# A minibinder against an activator of HSP90 ATPase

The starting design is a 69-residue minibinder that rests mainly by its first helix on an activator of HSP90 ATPase from Oceanospirillales.

Target sequence, possibly one domain of the protein: MKATMIFGAMFLSAISSAEVISQANEGFHIKSSVSVPVSAMQAYHGFIDIGSWWIEDHTWFGKAANLSLDPVAGGCFCEIDGDRQVQHMTVAYVNPGKAVRLTGGLGPLQQMGVSGTLSFQFVGISDTETMIVQEYRVSGYYSEGLDTLAAVVDQVQTAQLLSLQKRFVDES

Starting binder: MPPYIDPNVPDELAFQIANFLKFLGFPVGDDYEGLDIEPDPDDPDRYTVIFDGAVFEFDSNGVLVKRLR

Backbone model:
């Protein structure tokens, strides 16, 4: 019997949308969004505290607390565990409370020589509601075609965005 | 299920494969429970990887070649 958390009582975080926008052998484009009950600047500050919400199972060394994001152009989204370290992505653009753009290949996309642009927008609906929009545009070479990975990357990044959303619901 | 990592699989390779599987959404723990990795006897650059019934082929740099099952 699966002890599936039959979460008929799950208290809701709901993705507002999530989809693979396009996909081909040479790359894919995914997009997802959530609403959070905070201002755009508060959403931005929560986002940059990346170790507080990035899912620990999607870290290289197993501890989300080892993650950091330096919100300046050229800054690192890094994970450091003693002598071991990885640069997950590089910060390409920051407009506080509005947008952050990162470049690189998340996780094993990096070692495949595959890269992309991971963008977050913070769209203020009101002083107490913001839509966070995540997009990842990925390109490179993979012998089976990058389109074969698009759905799983969409699922993983959707889970990350839901984790970010949960940070504001549980802590606010 | 205890892991089976063939003795000829370098520790770094097993680590990279485990991280790739985690990226794919498989819940590989630090003890590698449920993970099997064996070299392909016919191809020195290929490894058969099994986790929780799913079967994959990886290369010697820990990069997914394809999912088999």
């Amino acid at each position: 019997m699966k002890a599936t958390m039959i979460f008929g009582a799950m208290f809701l975080s709901a993705i507002s949308s999530a989809e693979v926008i396009s996909q081909a052998n040479e790359g894919f484009h995914i997009k997802s969004s959530v609403s959070v009950p905070v201002s755009a600047m508060q959403a931005y500050h929560g986002f940059i505290d990346i170790g507080s919400w990035w899912i620990e199972d999607h870290t290289w060394f197993g501890k989300a607390a080892n993650l950091s994001l330096d919100p300046v152009a050229g800054g690192c989204f890094c994970e450091i565990d003693g002598d071991r370290q990885v640069q997950h992505m590089t910060v390409a653009y920051v407009n506080p409370g509005k947008a952050v753009r990162l470049t690189g290949g998340l996780g094993p996309l990096q070692q495949m020589g595959v890269s992309g642009t991971l963008s977050f927008q913070f769209v203020g609906i009101s002083d107490t509601e913001t839509m966070i929009v995540q997009e990842y545009r990925v390109s490179g070479y993979y012998s089976e075609g990058l389109d074969t990975l698009a759905a799983v990357v969409d699922q993983v990044q959707t889970a990350q965005l839901l984790s970010l959303q949960k940070r504001f619901v549980d802590e606010s | 299920m205890p892991p089976y990592i063939d003795p000829n699989v370098p520790d770094e390779l097993a680590f990279q494969i485990a991280n790739f599987l985690k990226f794919l959404g498989f819940p590989v723990g630090d003890d590698y429970e449920g993970l099997d990795i064996e070299p392909d006897p016919d191809d020195p650059d290929r490894y058969t990887v099994i986790f929780d019934g799913a079967v994959f082929e990886f290369d010697s740099n820990g990069v997914l070649v394809k999912r088999l099952r």

Along that helix, Phe15 lies against target Trp60 and Phe61, Asn19 against Trp60, and Lys22 makes a backbone hydrogen bond with His58. Binder Phe20, Phe23 and Leu24 cover a nonpolar surface formed by target Pro108, Leu109, Met112, Val152 and Val153. Further along the binder, Gly62 and Val63 meet target Gln111, with Val63 also reaching Met112, and Lys66 lies against target Glu144.

Every structure and binding outcome here comes from computation, not from experiment. Each candidate adds mutations to the reference, the best binder up to that point, and is compared with it.

## 1. N19M and D30W

With N19M and D30W, predicted affinity increases over the starting design. Met19 keeps the contact with target Trp60. Asp30 has no steady partner, whereas Trp30 lies against target Asp57, Trp60, Phe61 and Gly62 and hydrogen-bonds to the Trp60 backbone. Binder Lys22 also gains a hydrogen bond to the target's Asp57 backbone. A broad indole plausibly suits this aromatic loop, though the two mutations share the credit. Both are carried forward.

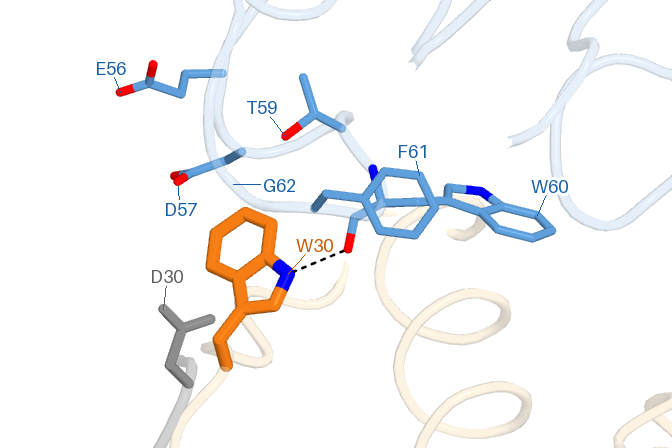
D30W beside target Asp57, Trp60, Phe61 and Gly62, with the old side chain gray, the new one orange and target residues blue. The close-ups each come from a single predicted structure, whose polar contacts are dashed; the description keeps to bonds found in a majority of the models.

## 2. F23Y

For F23Y, the predicted outcome is a loss of affinity. The helix residue keeps target Pro108 and Val153 and adds Gly107, but gives up Leu106 and Leu109. Binder Lys22 loses its hydrogen bonds to target Asp57 and His58, and binder Val65 its bond to Tyr142. In this setting, the added hydroxyl may unsettle the fit of the ring.

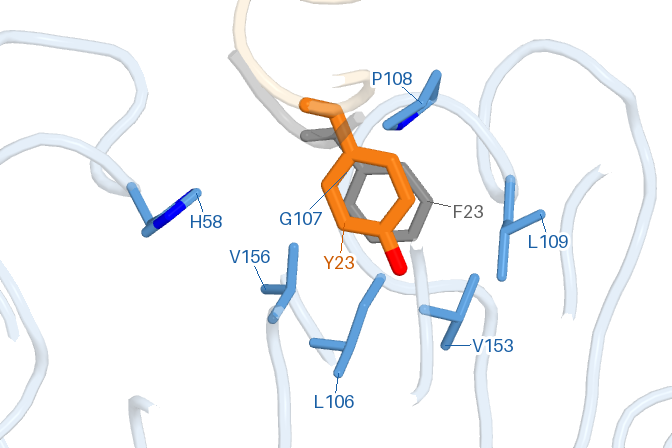
F23Y among target Leu106, Gly107, Pro108, Leu109 and Val153.

## 3. F15V, L24F, G62S and L64A

For F15V, L24F, G62S and L64A together, modelled binding is lower. Val15 only brushes target Trp60 and misses Phe61, while Phe24 shifts from target Val152 to Leu149. In the binder's loop, Ser62 grazes target Ser143 instead of Gln111, and Ala64 loses its firm contact with Tyr142. The smaller side chains at 15 and 64 probably cover too little, but no mutation is isolated.

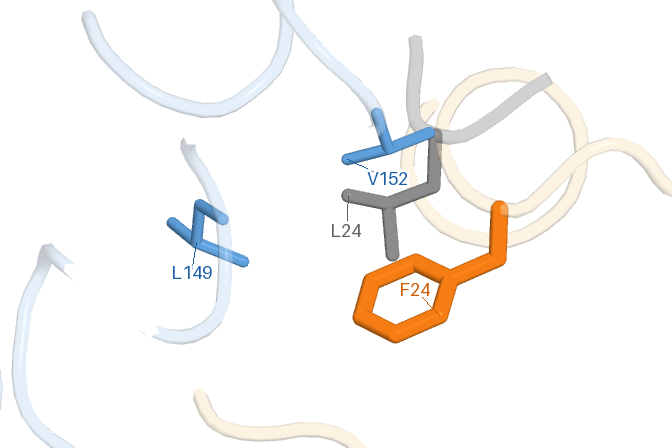
L24F beside target Leu149 and Val152.

## 4. F23M and L64V

The pair F23M and L64V is predicted to be unfavorable for binding. Met23 retains target Pro108 and Leu109 but not Leu106 or Val153, and Val64 hardly reaches target Tyr142. The backbone hydrogen bond from binder Val65 to Tyr142 also goes. Both replacements are nonpolar, which suggests that shape and reach matter as well as hydrophobicity.

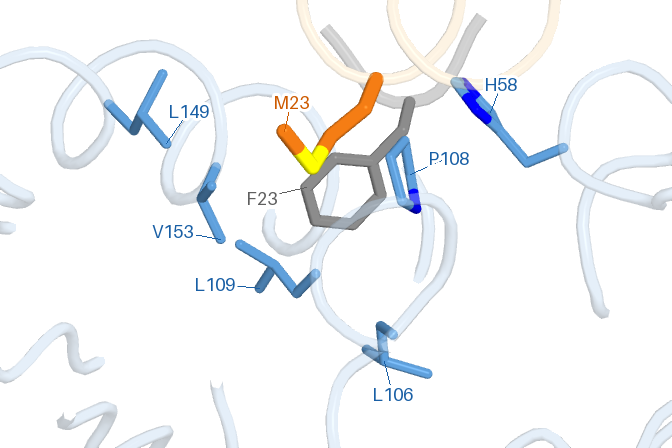
F23M among target Leu106, Pro108, Leu109 and Val153.

## 5. L24I and G25Y

Against the reference, the computed effect of L24I and G25Y is negative for binding. Ile24 keeps target Val152 and adds Pro108, while Tyr25, like the glycine it replaces, only skims the target. Binder Phe23 moves from target Leu106 and Leu109 toward His58 and Thr59, and binder Gln16 loses its hydrogen bond to Gln111. The displaced ring may cost more than the new contacts return.

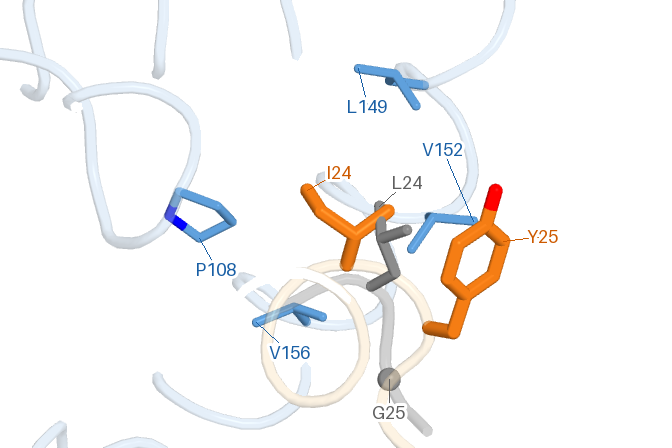
L24I and G25Y near target Pro108, Val152 and Val156.

## 6. L64D

L64D is expected to make the binder hold the target less well. Leu64 rests on target Tyr142, whereas Asp64 hydrogen-bonds to Ser143. Binder Gln16 and Asn61 gain contacts with target Gln111, yet the new polar interactions apparently do not repay the loss of nonpolar packing on the tyrosine.

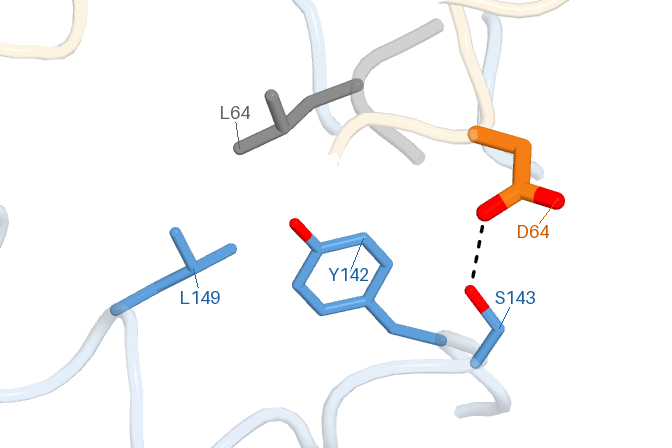
L64D beside target Tyr142 and Ser143.

## 7. W30M

With W30M, predicted affinity falls below that of the reference. Met30 still meets target Phe61 and Gly62, but loses Asp57, Trp60 and the hydrogen bond to the Trp60 backbone. Binder Val65 also loses its bond to target Tyr142. Methionine has neither the flat face nor the NH donor of an indole, so this single mutation supports a role for tryptophan itself.

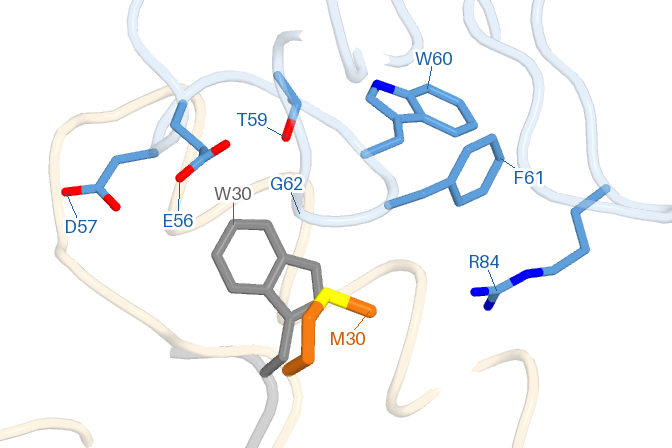
W30M beside target Asp57, Trp60, Phe61 and Gly62.

## 8. F15M and L24H

For F15M and L24H, the predicted outcome is a large loss of affinity. In the reference, Phe15 covers target Trp60 and Phe61, and Leu24 meets Val152. The candidate cannot be placed reliably on the target, so contacts cannot explain the result. A polar imidazole beside Val152 is a possible liability, but its effect is inseparable from that of Met15.

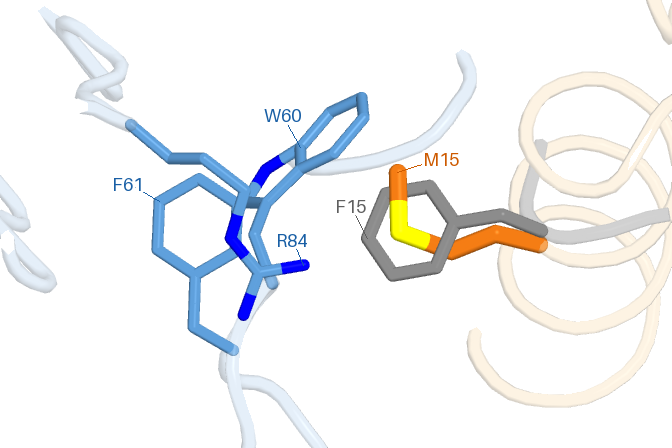
F15M near target Trp60, Phe61 and Arg84.

## 9. Q16E and F23V

For Q16E and F23V, modelled binding is much lower. The mutations put a charge where Gln16 hydrogen-bonds to target Gln111, and a short side chain where Phe23 spans Leu106, Pro108, Leu109 and Val153. No dependable binding arrangement emerges, and either change could be responsible.

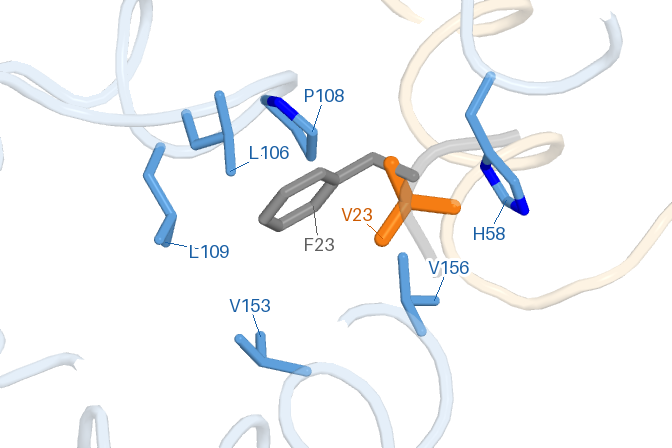
F23V near target Leu106, Pro108, Leu109 and Val153.

## 10. F15L, Q16H, F23Y and V65A

The combination of F15L, Q16H, F23Y and V65A is predicted to be favorable for binding. Leu15 preserves the contacts with target Trp60 and Phe61. His16 lies against both Trp60 and Gln111, with a backbone hydrogen bond to the latter. Tyr23 keeps target Leu106 and Pro108 and trades Leu109 and Val153 for His58, Gly107 and Val156. Binder Met19 extends to target Gly107 and Pro108, and binder Phe20 to Leu149.

These gains seem to outweigh the hydrogen bonds lost at binder positions 22 and 65. F23Y alone lowers predicted affinity in candidate 2, so it either depends on its new neighbors or is offset by them. All four mutations enter the reference.

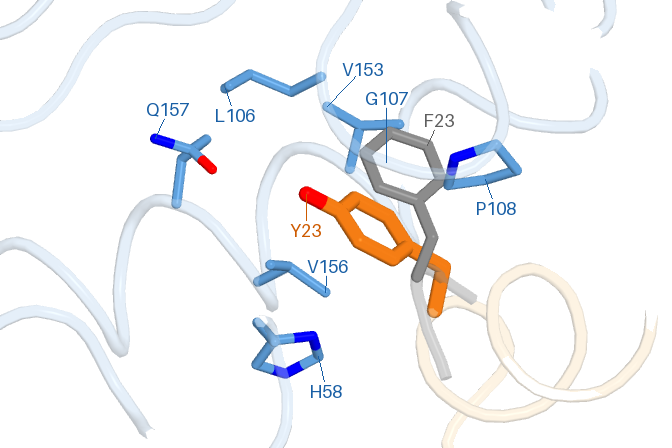
F23Y among target His58, Leu106, Gly107, Pro108 and Val156.

## 11. L24E

Against the new reference, the computed effect of L24E is strongly negative for binding. Leu24 only lightly touches target Leu149 and Val152, yet with glutamate there the complex has no trustworthy model. A likely reason is that a carboxylate must shed water beside these nonpolar side chains without gaining a partner.

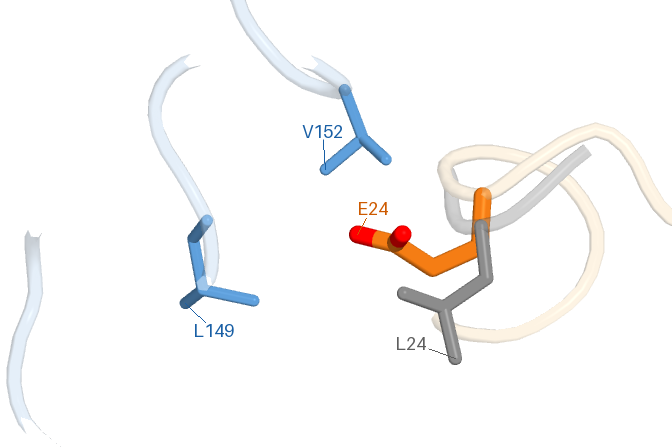
L24E beside target Leu149 and Val152, with the candidate laid onto the pose of the reference.

## 12. F20L

F20L is expected to make the binder hold the target far less well. Phe20 bridges target Pro108, Met112 and Leu149, while Leu20 reaches only Pro108. Binder His16 slips from target Trp60 toward Pro108, and both it and binder Gly62 lose their backbone hydrogen bonds to Gln111. The ring appears to fill a space that leucine cannot, steadying the surrounding contacts.

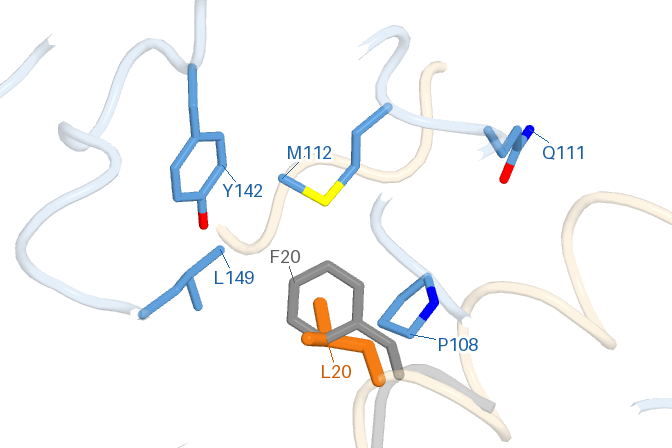
F20L among target Pro108, Gln111, Met112 and Leu149.

## 13. M19S and K22T

With M19S and K22T, predicted affinity decreases sharply. Ser19 retains target Trp60 but falls short of Gly107 and Pro108. Lys22 only grazes target Asp57, His58 and Thr59, and Thr22 grazes Asp57 alone. The lost reach at 19 is the more visible change, although both mutations may contribute.

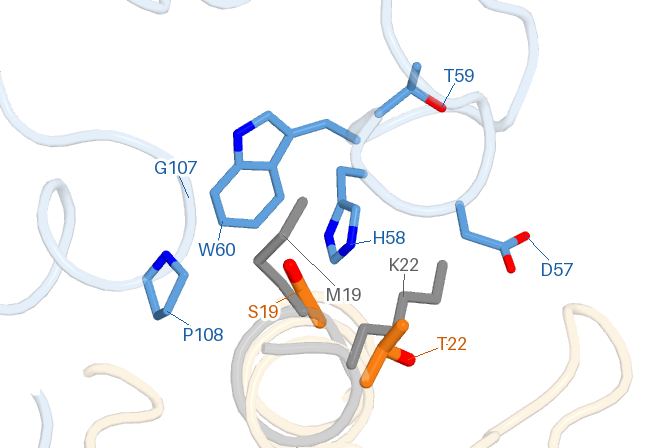
M19S and K22T near target Asp57, His58, Trp60, Gly107 and Pro108.

## 14. Y23A and A65T

For Y23A and A65T, the predicted outcome is a loss of affinity. Ala23 makes only glancing contacts where the ring lies against target His58, Leu106, Gly107, Pro108 and Val156. Binder Met19 also leaves Gly107 and Pro108. Position 65 merely exchanges a faint contact with target Glu144 for one with Tyr142, so the missing ring is the likelier cause.

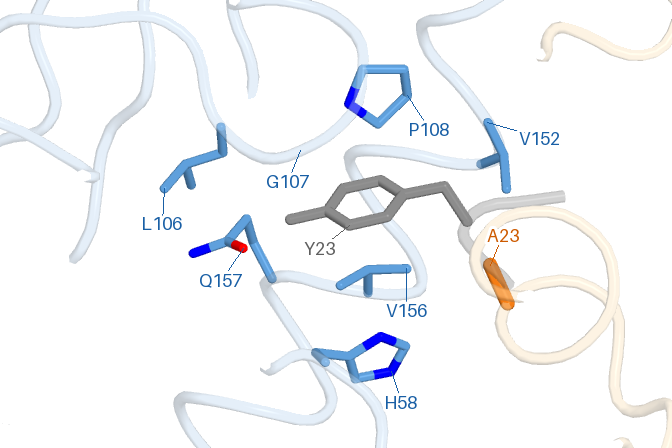
Y23A among target His58, Leu106, Gly107, Pro108 and Val156.

## 15. L15Q, M19F, K22E and A65H

For L15Q, M19F, K22E and A65H together, modelled binding is much lower. Position 15 turns polar beside target Trp60 and Phe61, a rigid ring replaces the flexible Met19, and an acid appears near target Asp57. His65 adds bulk near target Glu144. Any of these might interfere, but the placement of the binder is too uncertain for contacts to tell.

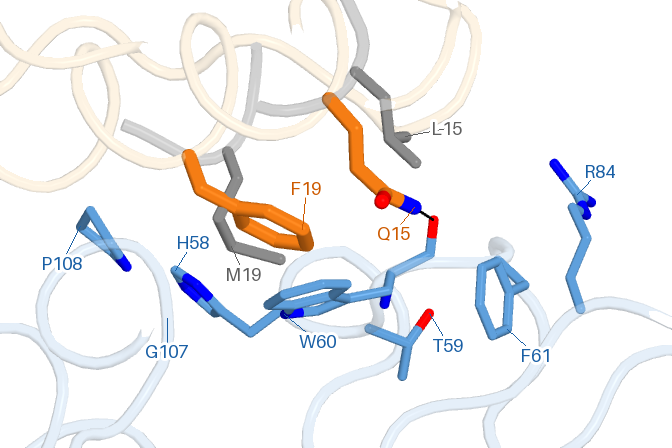
M19F and L15Q near target Trp60, Phe61, Gly107 and Pro108.

## 16. L15E, H16T, N61S and V63I

The set L15E, H16T, N61S and V63I is predicted to be highly unfavorable for binding. Glu15 abandons target Trp60 and Phe61 for a salt bridge with Arg84. Thr16 still touches target Gln111 but loses the hydrogen bond and Trp60. Ser61 gains a backbone hydrogen bond to Gln111 as binder Gly62 loses its own, and Ile63 keeps target Met112 and Tyr142 but not Gln111. The salt bridge seems a poor exchange for the lost packing.

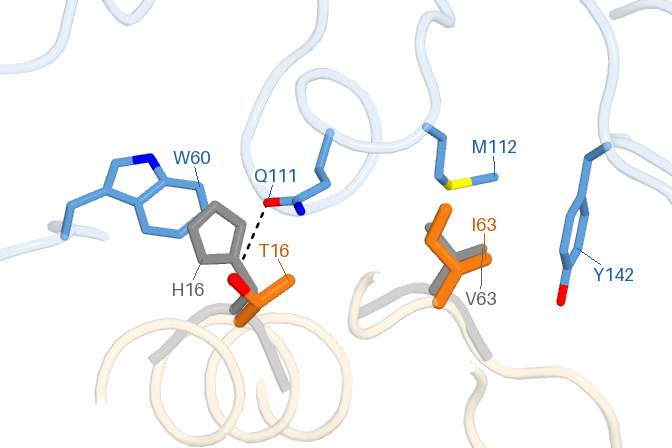
V63I and H16T near target Trp60, Gln111, Met112 and Tyr142.

## 17. L15S, K22R, Y23H and A65V

Against the reference, the computed effect of L15S, K22R, Y23H and A65V is negative for binding. Ser15 has no steady partner, while Arg22 settles against target Asp57. His23 hydrogen-bonds to target His58 and keeps Gly107 and Pro108, but loses Leu106 and Val156. Val65 remains peripheral, and binder Phe20 loses target Leu149. Reduced nonpolar contact may explain the net result.

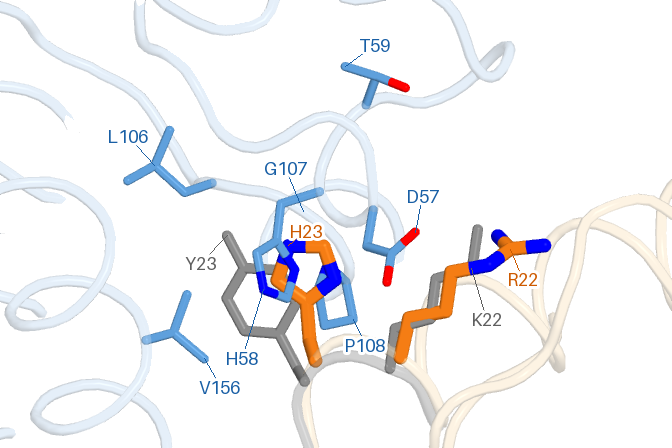
Y23H and K22R near target Asp57, His58, Gly107 and Pro108.

## 18. K22R

K22R alone is expected to make the binder hold the target better. Where Lys22 skims the target's loop, Arg22 hydrogen-bonds to the backbone of Asp57, and binder Trp30 again shows its bond to the target's Trp60 backbone. The guanidinium group, rich in hydrogen-bond donors, plausibly engages this loop more steadily. The mutation is kept, and its result suggests that the fault in candidate 17 lies with the accompanying changes.

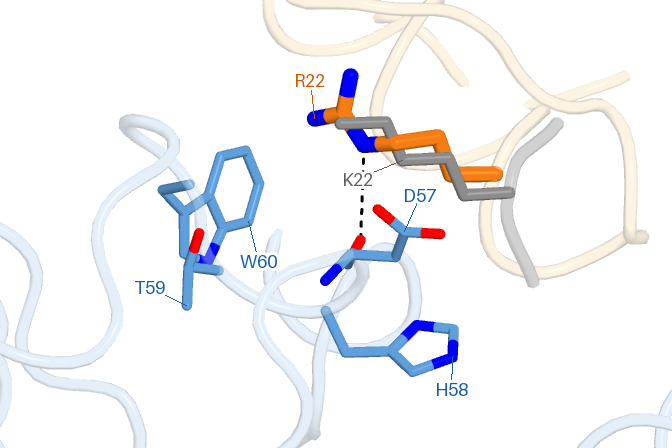
K22R beside target Asp57, His58, Thr59 and Trp60.

## The final design and what the target favors

Candidate 18 is the best overall, carrying F15L, Q16H, N19M, K22R, F23Y, D30W and V65A. Its interface is modelled with confidence, and its predicted binding is far better than that of the starting design.

Final binder: MPPYIDPNVPDELALHIAMFLRYLGFPVGWDYEGLDIEPDPDDPDRYTVIFDGAVFEFDSNGVLAKRLR

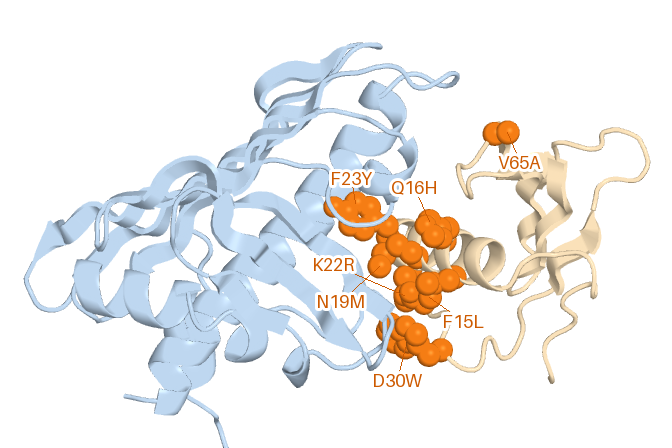
The final complex, with the target pale blue, the binder pale orange and side chains that differ from the start as orange spheres.

Around the target's Asp57–Gly62 loop, the predictions favor tryptophan at binder position 30 and arginine at 22, both hydrogen-bonding to the target backbone. They also favor enclosing target Trp60 with binder Leu15, His16 and Met19, although these residues are assessed only in combinations.

On the nonpolar surface around target Pro108, the predictions favor phenylalanine at binder position 20, a large aromatic ring at 23 and leucine at 24. Whether tyrosine itself improves on phenylalanine at 23 is unresolved. Near target Gln111, Met112 and Tyr142, the favored design retains binder Gly62, Val63 and Leu64, combining nonpolar contact with backbone hydrogen bonds.

The clearest things to avoid are smaller side chains at binder positions 20 and 30 and acids at 24 and 64. Combined mutations also argue against small or polar residues at 15 and short ones at 19 and 23. In these models, a new hydrogen bond or salt bridge seldom makes up for lost nonpolar packing.